The starting design is an antibody Fv modelled against the [ribosomal protein bS18]-alanine N-acetyltransferase of Alphaproteobacteria. Its heavy chain lies across several target strands, while its light chain touches an adjoining loop. All structures and binding outcomes here come from computation, with nothing measured.

Target sequence: MRLEVLHIAHSEMIAHLHKESFDENWSIQAFADLVGLPATFGFMAHLQDQPAGFILCQGDEVEAEIITIATSPDFRRQGLAKALLRQACEKTKRMFLEVDEMNKGAIVFYKTMGFSQIARRKNYYTHSKAPKTDALVMERKND

Starting design: VH: QVQLVQSGAEVKKPGASVKVSCKAFGYISLLALQHWVRQAPGQGLEWVGWIKPADGNTNYAQKFQGRVTMTRDTSISTAYMELSRLRSDDTAVYYCARETLTNGALIIWGQGTMVTVSS VL: DIQMTQSPSSVSASVGDRVTIACRASESIGNKLNWYQQRPGKAPQLLIYAASNLQSGVPSRFSGSGSGTDFTLTINSLQPEDFATYYCQQNYTSIYTFGGGTKLEIK

In silico complex, binder last:
Amino acid sequence: MRLEVLHIAHSEMIAHLHKESFDENWSIQAFADLVGLPATFGFMAHLQDQPAGFILCQGDEVEAEIITIATSPDFRRQGLAKALLRQACEKTKRMFLEVDEMNKGAIVFYKTMGFSQIARRKNYYTHSKAPKTDALVMERKND
Amino acid sequence: QVQLVQSGAEVKKPGASVKVSCKAFGYISLLALQHWVRQAPGQGLEWVGWIKPADGNTNYAQKFQGRVTMTRDTSISTAYMELSRLRSDDTAVYYCARETLTNGALIIWGQGTMVTVSS
Amino acid sequence: DIQMTQSPSSVSASVGDRVTIACRASESIGNKLNWYQQRPGKAPQLLIYAASNLQSGVPSRFSGSGSGTDFTLTINSLQPEDFATYYCQQNYTSIYTFGGGTKLEIK
């Protein structure tokens, strides 16, 4: 497994990885715009010389947010997401994220990685043909 | 610190549309919601809706459903609110406001944009 | 939608007075109640979040209390700059609502 710093040239690869993991579709241009922002940072993970995952964050050495994290469905190991998250958390003293209450797997993963819930936004996410769900705001304090 | 700067005052006729912009300086959070709140002359504050800058998702007060569209352009750190089919009771100052991600309170406000609707 | 009722709608007071403003929600909102101050011709400013937490930079003469449906903003020892309109606002759900406001006027 190899980690490299996210660069604007990765925008097509990360758009593809994101689309494989989420129902929402972010364009290549949307990722290029995000990666081009001064406060954006992140990492690309490669497995067997193939793009396997990424993490995209925004912030500084005091506080930052995980904007999105995705790993290829073809690689079922939790080791990719763990490695990406650890690397990103080294860049800041406090890391924040927001997750749908229905995403039980992600919530368990974040708690295992040292995140705790600090807030809840009721009826936040709208779903086609399903009730709205709450957003959980989670924080990890990094030493 | 984050600062929000809004577009200038607008005078519109009934039936027209208006688009107000809100540019963020020092903007660092795309997960924190960008809100719009209006205030008619001599009246209280009225929530219009929010947009999430990271993905463009929106939520509008029922009163404005079908007439308001909120958008953003993250490349220039700017959010927009468009209100269509204007009527005289849409005359108000329109504020953009930014929430704190952890508690949702509206911590940063733009200077306001006066929209006057008159025949 | 959750309705927010403020009382009184206006109050006259003198510099040095203690003023209490009430806010009632139409259903329980836990502690998801914020207070804002708006001076004439200015944008609102956050005073208190989550019912009782003083926003950074806000003078300690401001305090908030309550939970559930009944909330109070208290201003101890009014200063000239405190004559303004005050709004409560709930963020218990992703649809925000404001109270009607309380105008604090110099006597």
């Amino acid at each position: 497994m190899r980690l490299e710093v996210l660069h604007i040239a990765h925008s097509e690869m990360i758009a593809h990885l994101h689309k494989e993991s989420f129902d929402e579709n972010w364009s290549i241009q949307a990722f290029a715009d995000l990666v081009g922002l001064p406060a954006t940072f992140g990492f690309m993970a490669h497995l067997q010389d193939q793009p396997a995952g990424f993490i995209l964050c925004q912030g500084d050495e005091v506080e930052a947010e995980i904007i999105t994290i995705a790993t290829s469905p073809d690689f079922r190991r939790q080791g990719l997401a763990k490695a990406l998250l650890r690397q990103a958390c080294e860049k800041t003293k406090r890391m924040f994220l927001e997750v749908d209450e229905m995403n039980k797997g992600a919530i368990v993963f974040y708690k295992t990685m040292g995140f705790s819930q600090i807030a809840r936004r009721k009826n936040y996410y709208t779903h086609s043909k399903a009730p709205k769900t709450d957003a959980l705001v989670m924080e990890r304090k990094n030493d | 610190q984050v600062q929000l700067v809004q577009s200038g005052a607008e005078v519109k006729k009934p039936g027209a549309s208006v688009k107000v912009s809100c540019k963020a300086f020092g903007y660092i959070s795309l997960l924190a919601l960008q809100h719009w709140v209006r205030q008619a002359p001599g009246q209280g504050l009225e929530w219009v809706g929010w947009i999430k800058p990271a993905d463009g998702n929106t939520n509008y007060a029922q009163k404005f459903q079908g007439r308001v569209t909120m958008t953003r352009d993250t490349s220039i750190s700017t959010a927009y609110m468009e209100l269509s089919r204007l009527r005289s009771d849409d005359t108000a100052v329109y504020y953009c406001a930014r929430e704190t991600l952890t508690n949702g309170a509206l911590i940063i406000w733009g200077q306001g944009t006066m929209v006057t609707v008159s025949s | 939608d959750i309705q927010m009722t403020q009382s009184p709608s206006s109050v006259s007071a003198s510099v040095g007075d203690r003023v209490t403003i009430a806010c009632r929600a139409s259903e329980s909102i836990g502690n998801k109640l914020n207070w804002y101050q708006q001076r004439p011709g200015k944008a609102p400013q956050l005073l208190i979040y989550a019912a009782s937490n003083l926003q950074s930079g806000v003078p300690s003469r401001f305090s908030g209390s309550g939970s559930g449906t009944d909330f109070t903003l208290t201003i101890n020892s009014l200063q000239p700059e405190d004559f303004a309109t005050y709004y409560c606002q709930q963020n218990y759900t992703s649809i925000y609502t404001f109270g009607g406001g309380t105008k604090l006027e110099i006597k």

Residues are numbered sequentially along each chain, with no antibody scheme. In CDR-H1, heavy Ser29 hydrogen-bonds to target Glu65, and heavy Leu30 and Leu31 rest against target Ile67. In CDR-H3, heavy Leu101 and Thr102 meet target Phe96. Salt bridges join heavy Lys52 to target Glu98 and heavy Glu99 to target Arg121. Light Tyr92 and Ser94 line the target loop from Lys122 to Tyr124. This design is the first baseline.

## Heavy A32D

Is heavy A32D predicted to strengthen or weaken binding?

Result: It is predicted to weaken it, so the baseline stays. Heavy Ala32, in CDR-H1, only grazes target Arg121. An aspartate could in principle pair with that arginine, but the mutant has no reliable modelled pose. The site may lack room for a larger, charged side chain.

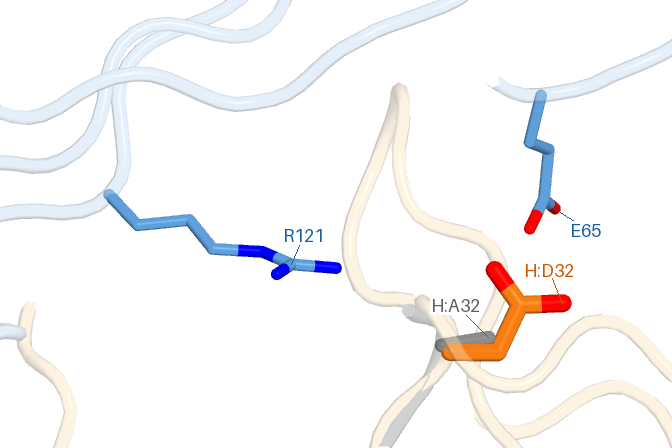
Heavy A32D is laid onto the baseline pose, with the old side chain gray, the new one orange, and target Glu65 and Arg121 blue. Only one of the repeated predictions is pictured each time, with dashes for its possible hydrogen bonds; some don't hold up in repeat predictions, and the text doesn't count them.

## Heavy L31N + T102S

Does predicted binding rise after heavy L31N + T102S?

Result: No, it falls sharply. In the baseline, heavy Leu31 lies against target Glu65 and Ile67, and heavy Thr102 against target Phe96 and Ile118. The mutant cannot be placed with confidence. Asparagine is polar and serine lacks threonine's methyl group, so lost hydrophobic contact is a plausible cause, though neither mutation can be singled out.

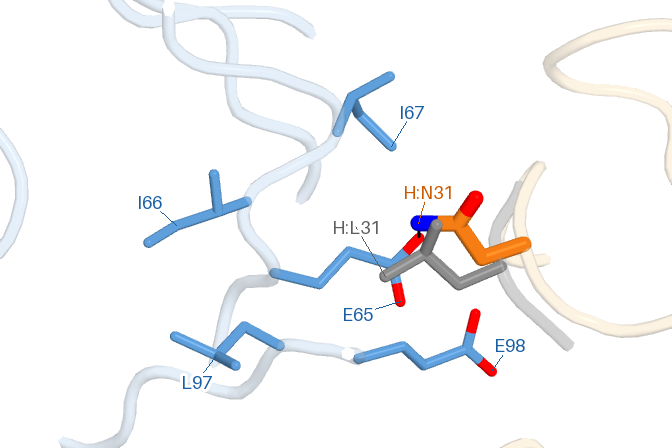
Heavy L31N is shown with target residues including Glu65, Ile67 and Glu98.

## Light Y92F

Going by the predictions, would I regret ordering light Y92F?

Result: Not really; predicted binding is about the same, and the baseline keeps tyrosine. Either ring at this CDR-L3 position leans on target Lys122, suggesting that the hydroxyl adds little.

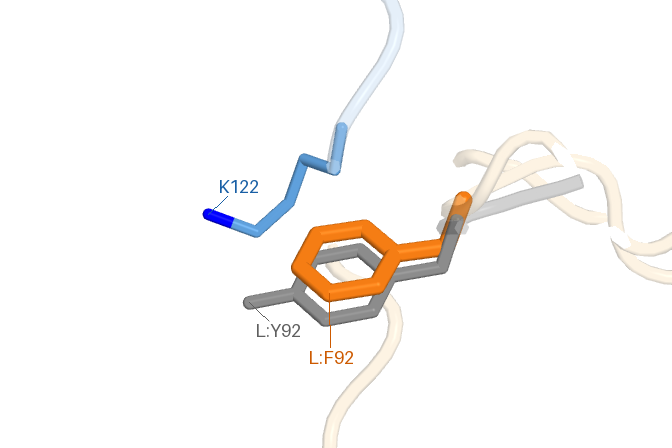
Light Y92F is shown beside target Lys122.

## Light T93N

Should light T93N strengthen or weaken modelled binding?

Result: It is predicted to strengthen it, and the mutant becomes the baseline. Light Thr93 just brushes target Lys122, while asparagine brushes target Asn123 as well. Next door, light Ser94 exchanges its backbone-to-backbone hydrogen bond with Lys122 for one through its side chain. Farther off, heavy Asp73 comes near the similarly charged target Asp33. A small resettling of CDR-L3 may help, but the contacts give no clear explanation.

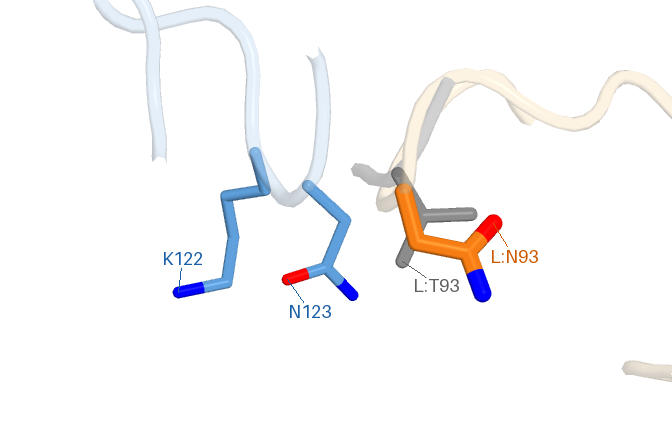
Light T93N is shown with target Lys122 and Asn123.

## Heavy E99D

Does computed binding go up with heavy E99D?

Result: Yes, predicted binding rises, and the mutation joins light T93N in the baseline. Both glutamate and aspartate form a salt bridge from CDR-H3 to target Arg121. Aspartate is one methylene shorter and may hold the charge at a more comfortable distance. The gain comes even though heavy Tyr27 loses touch with target Ala39.

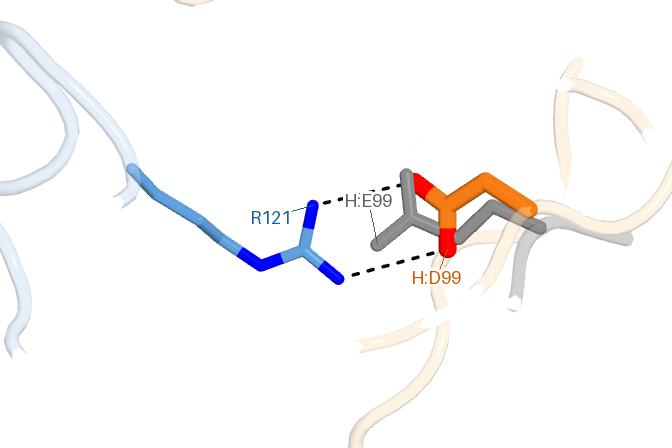
Heavy E99D is shown beside target Arg121.

## Heavy D55H

Would I regret ordering heavy D55H?

Result: Probably; predicted binding gets worse. Heavy Asp55, in CDR-H2, rests on target Trp26, close to the negative charge of target Glu24. Histidine keeps the tryptophan contact and removes the charge conflict, but heavy Leu30 loses its contact with target Ile67. The bulkier ring may nudge the heavy chain out of position.

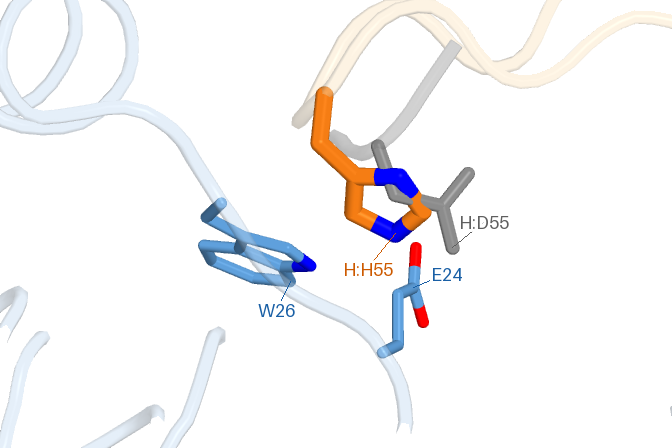
Heavy D55H is shown with target Glu24 and Trp26.

## Heavy D55N

Is heavy D55N expected to tighten or loosen binding?

Result: Neither; predicted binding stays about level, and aspartate remains. Asparagine also keeps the contact with target Trp26 and drops the negative charge near target Glu24. Since neither replacement helps, that repulsion seems to cost little, and size or shape may matter more.

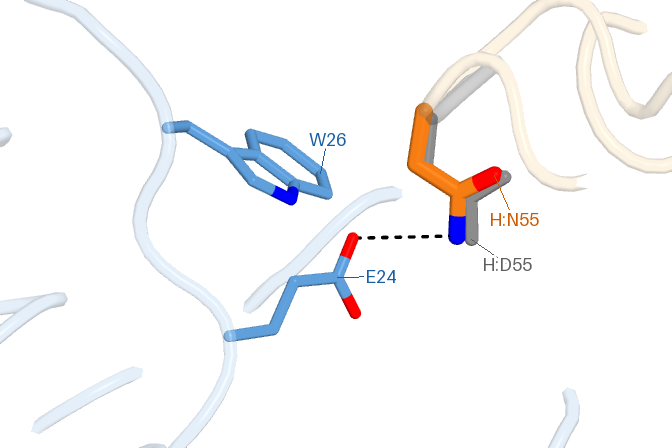
Heavy D55N is shown with target Glu24 and Trp26.

## Heavy L101D + light Y92E

Does modelled binding improve after heavy L101D + light Y92E?

Result: No, it is predicted to fall steeply. Heavy Leu101 sits on target Phe96 and Val137, and light Tyr92 on target Lys122, whereas the mutant yields no trustworthy pose. A carboxylate on a hydrophobic patch is probably costly, and glutamate may not make up for the lost ring. Their shares cannot be separated.

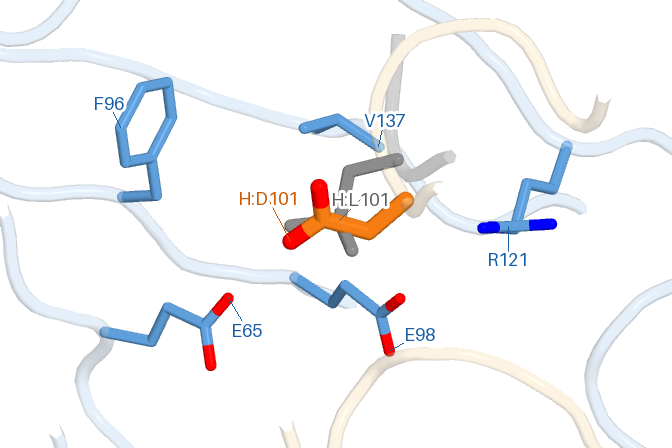
Heavy L101D is shown with target residues including Phe96, Glu98 and Val137.

## Heavy D99E + light S94G

Is heavy D99E + light S94G an order I would regret?

Result: Probably; computed binding weakens. Heavy Glu99 still pairs with target Arg121. Light Gly94 has no hydroxyl to offer the backbone of target Lys122 and bonds through its own backbone instead. Heavy Leu31 gains a backbone hydrogen bond to target Arg121, and heavy Lys52 meets target Tyr124. Undoing the helpful E99D could explain the decline, so the glycine's own effect is uncertain.

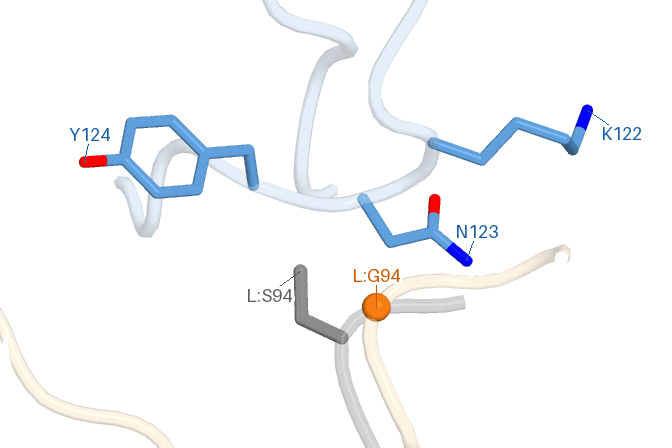
Light S94G is shown with target Lys122, Asn123 and Tyr124.

## Heavy Y27E + L30K

Is heavy Y27E + L30K predicted to strengthen or weaken binding?

Result: It is predicted to weaken it greatly. Heavy Tyr27 lies against target Gly59, while glutamate puts a like charge beside target Asp60. Heavy Lys30 keeps leucine's contact with target Gln58 and its backbone hydrogen bond to target Glu65, but loses target Ile67, as does heavy Leu31. Heavy Asp55 is no longer close to target Glu24. Both the new repulsion and the lost packing may contribute.

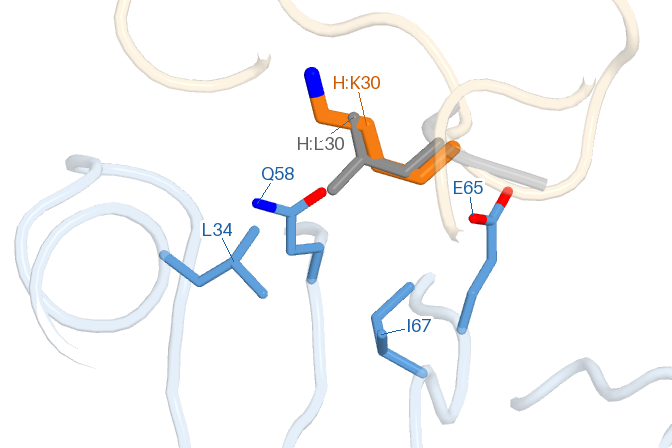
Heavy L30K is shown with target Leu34, Gln58, Glu65 and Ile67.

## Heavy L33F

Does predicted binding rise with heavy L33F?

Result: No, it falls. Leucine and phenylalanine both reach from CDR-H1 to target Arg121 and Tyr124, and heavy Tyr27 gains a hydrogen bond to the backbone of target Gln58. These contacts do not explain the loss, though the rigid ring may fit less well.

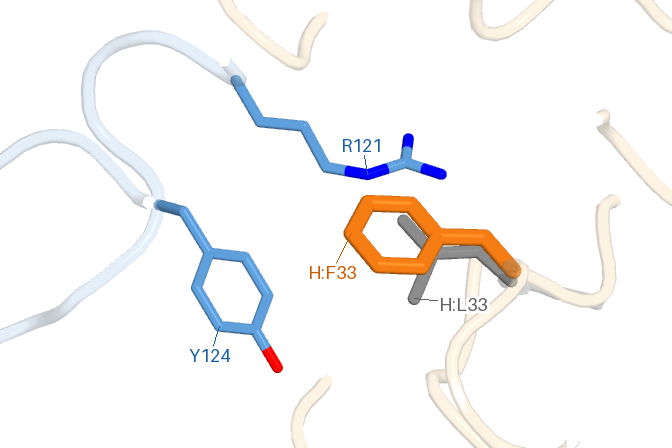
Heavy L33F is shown with target Arg121 and Tyr124.

## Light Y92R

Would I be sorry to have ordered light Y92R?

Result: Probably; modelled binding gets worse. The ring that rests on target Lys122 gives way to a positive charge beside that lysine. With phenylalanine tolerated here, repulsion and lost ring contact are the likely causes.

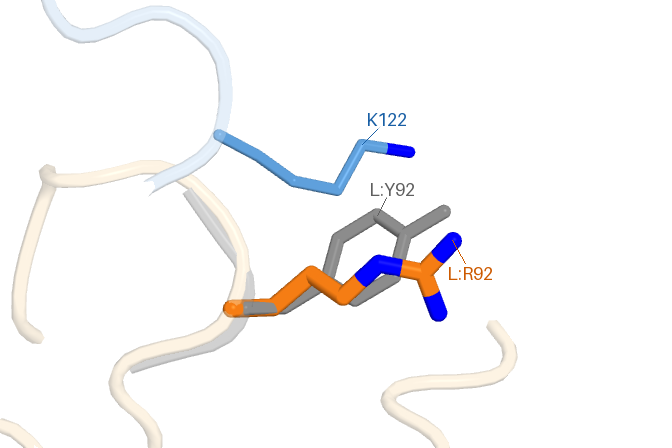
Light Y92R is shown beside target Lys122.

## Heavy I28V

Should heavy I28V strengthen or weaken computed binding?

Result: Neither; the prediction hardly moves, and isoleucine stays. Both CDR-H1 side chains only skim target Gln58, so one methyl group appears to matter little. Heavy Tyr27 regains contact with target Ala39, with no evident benefit.

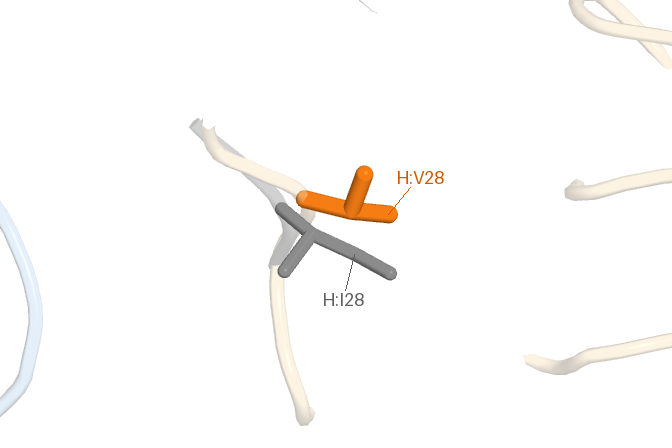
Heavy I28V is shown with no target residue near enough to draw.

## Heavy Y27L + Q34T

Does predicted binding increase after heavy Y27L + Q34T?

Result: Yes, it rises, and both mutations enter the baseline. Heavy Leu27 keeps tyrosine's contact with target Gly59 and also settles against target Gln58. Heavy position 34 makes no consistent target contact as either glutamine or threonine. Leucine may fit the strand more closely, or threonine may help shape CDR-H1, but neither is tested alone.

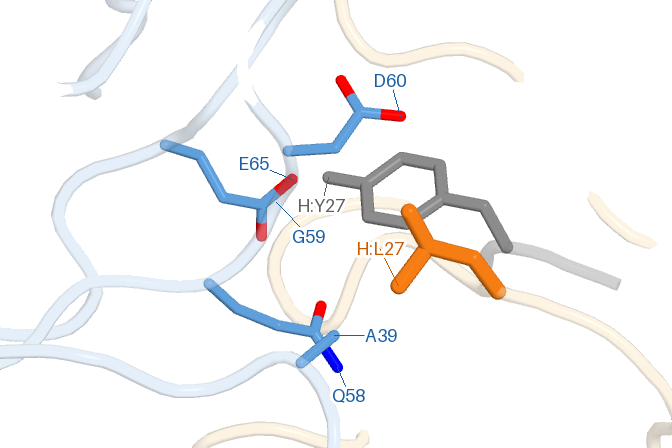
Heavy Y27L is shown with target residues including Gln58, Gly59 and Asp60.

## Heavy K52E

Would I regret ordering heavy K52E?

Result: Probably; predicted binding drops, so lysine stays. Heavy Lys52, in CDR-H2, forms a salt bridge with target Glu98, and glutamate turns that into a meeting of like charges. Heavy Ile28 also loses a backbone hydrogen bond to target Gln58. New hydrogen bonds, from heavy Glu52 to target Tyr124 and from the heavy Leu31 backbone to target Arg121, apparently cannot compensate.

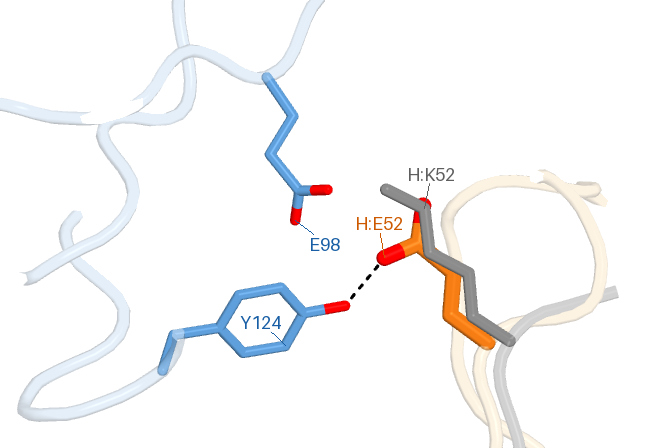
Heavy K52E is shown with target Glu98 and Tyr124.

## What the predictions favor

The best design of the series carries heavy Y27L + Q34T + E99D and light T93N. Its predicted binding is far better than the start's, and its interface is modelled with confidence.

Final design: VH: QVQLVQSGAEVKKPGASVKVSCKAFGLISLLALTHWVRQAPGQGLEWVGWIKPADGNTNYAQKFQGRVTMTRDTSISTAYMELSRLRSDDTAVYYCARDTLTNGALIIWGQGTMVTVSS VL: DIQMTQSPSSVSASVGDRVTIACRASESIGNKLNWYQQRPGKAPQLLIYAASNLQSGVPSRFSGSGSGTDFTLTINSLQPEDFATYYCQQNYNSIYTFGGGTKLEIK

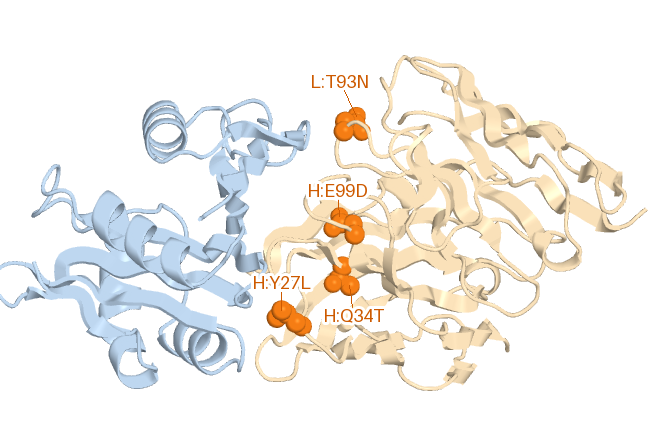
The final complex shows the target in pale blue and the binder in pale orange, with side chains that differ from the start as orange spheres.

Along the target's strands, the predictions favor medium-sized hydrophobic side chains: heavy Leu27 at target Gln58 and Gly59, heavy Leu30 and Leu31 at target Ile67, and heavy Leu101 at target Phe96 and Val137. That evidence comes from paired mutations, so each position's weight is uncertain.

They also favor matched charges, with heavy Lys52 facing target Glu98 and heavy Asp99, in preference to glutamate, facing target Arg121. At the target's Lys122 loop, they favor an aromatic ring at light 92 and asparagine at light 93.

The changes to avoid, by these predictions, are polar or charged replacements for the packing leucines, like charges beside target Glu98 or Lys122, aspartate at heavy 32, phenylalanine at heavy 33 and histidine at heavy 55.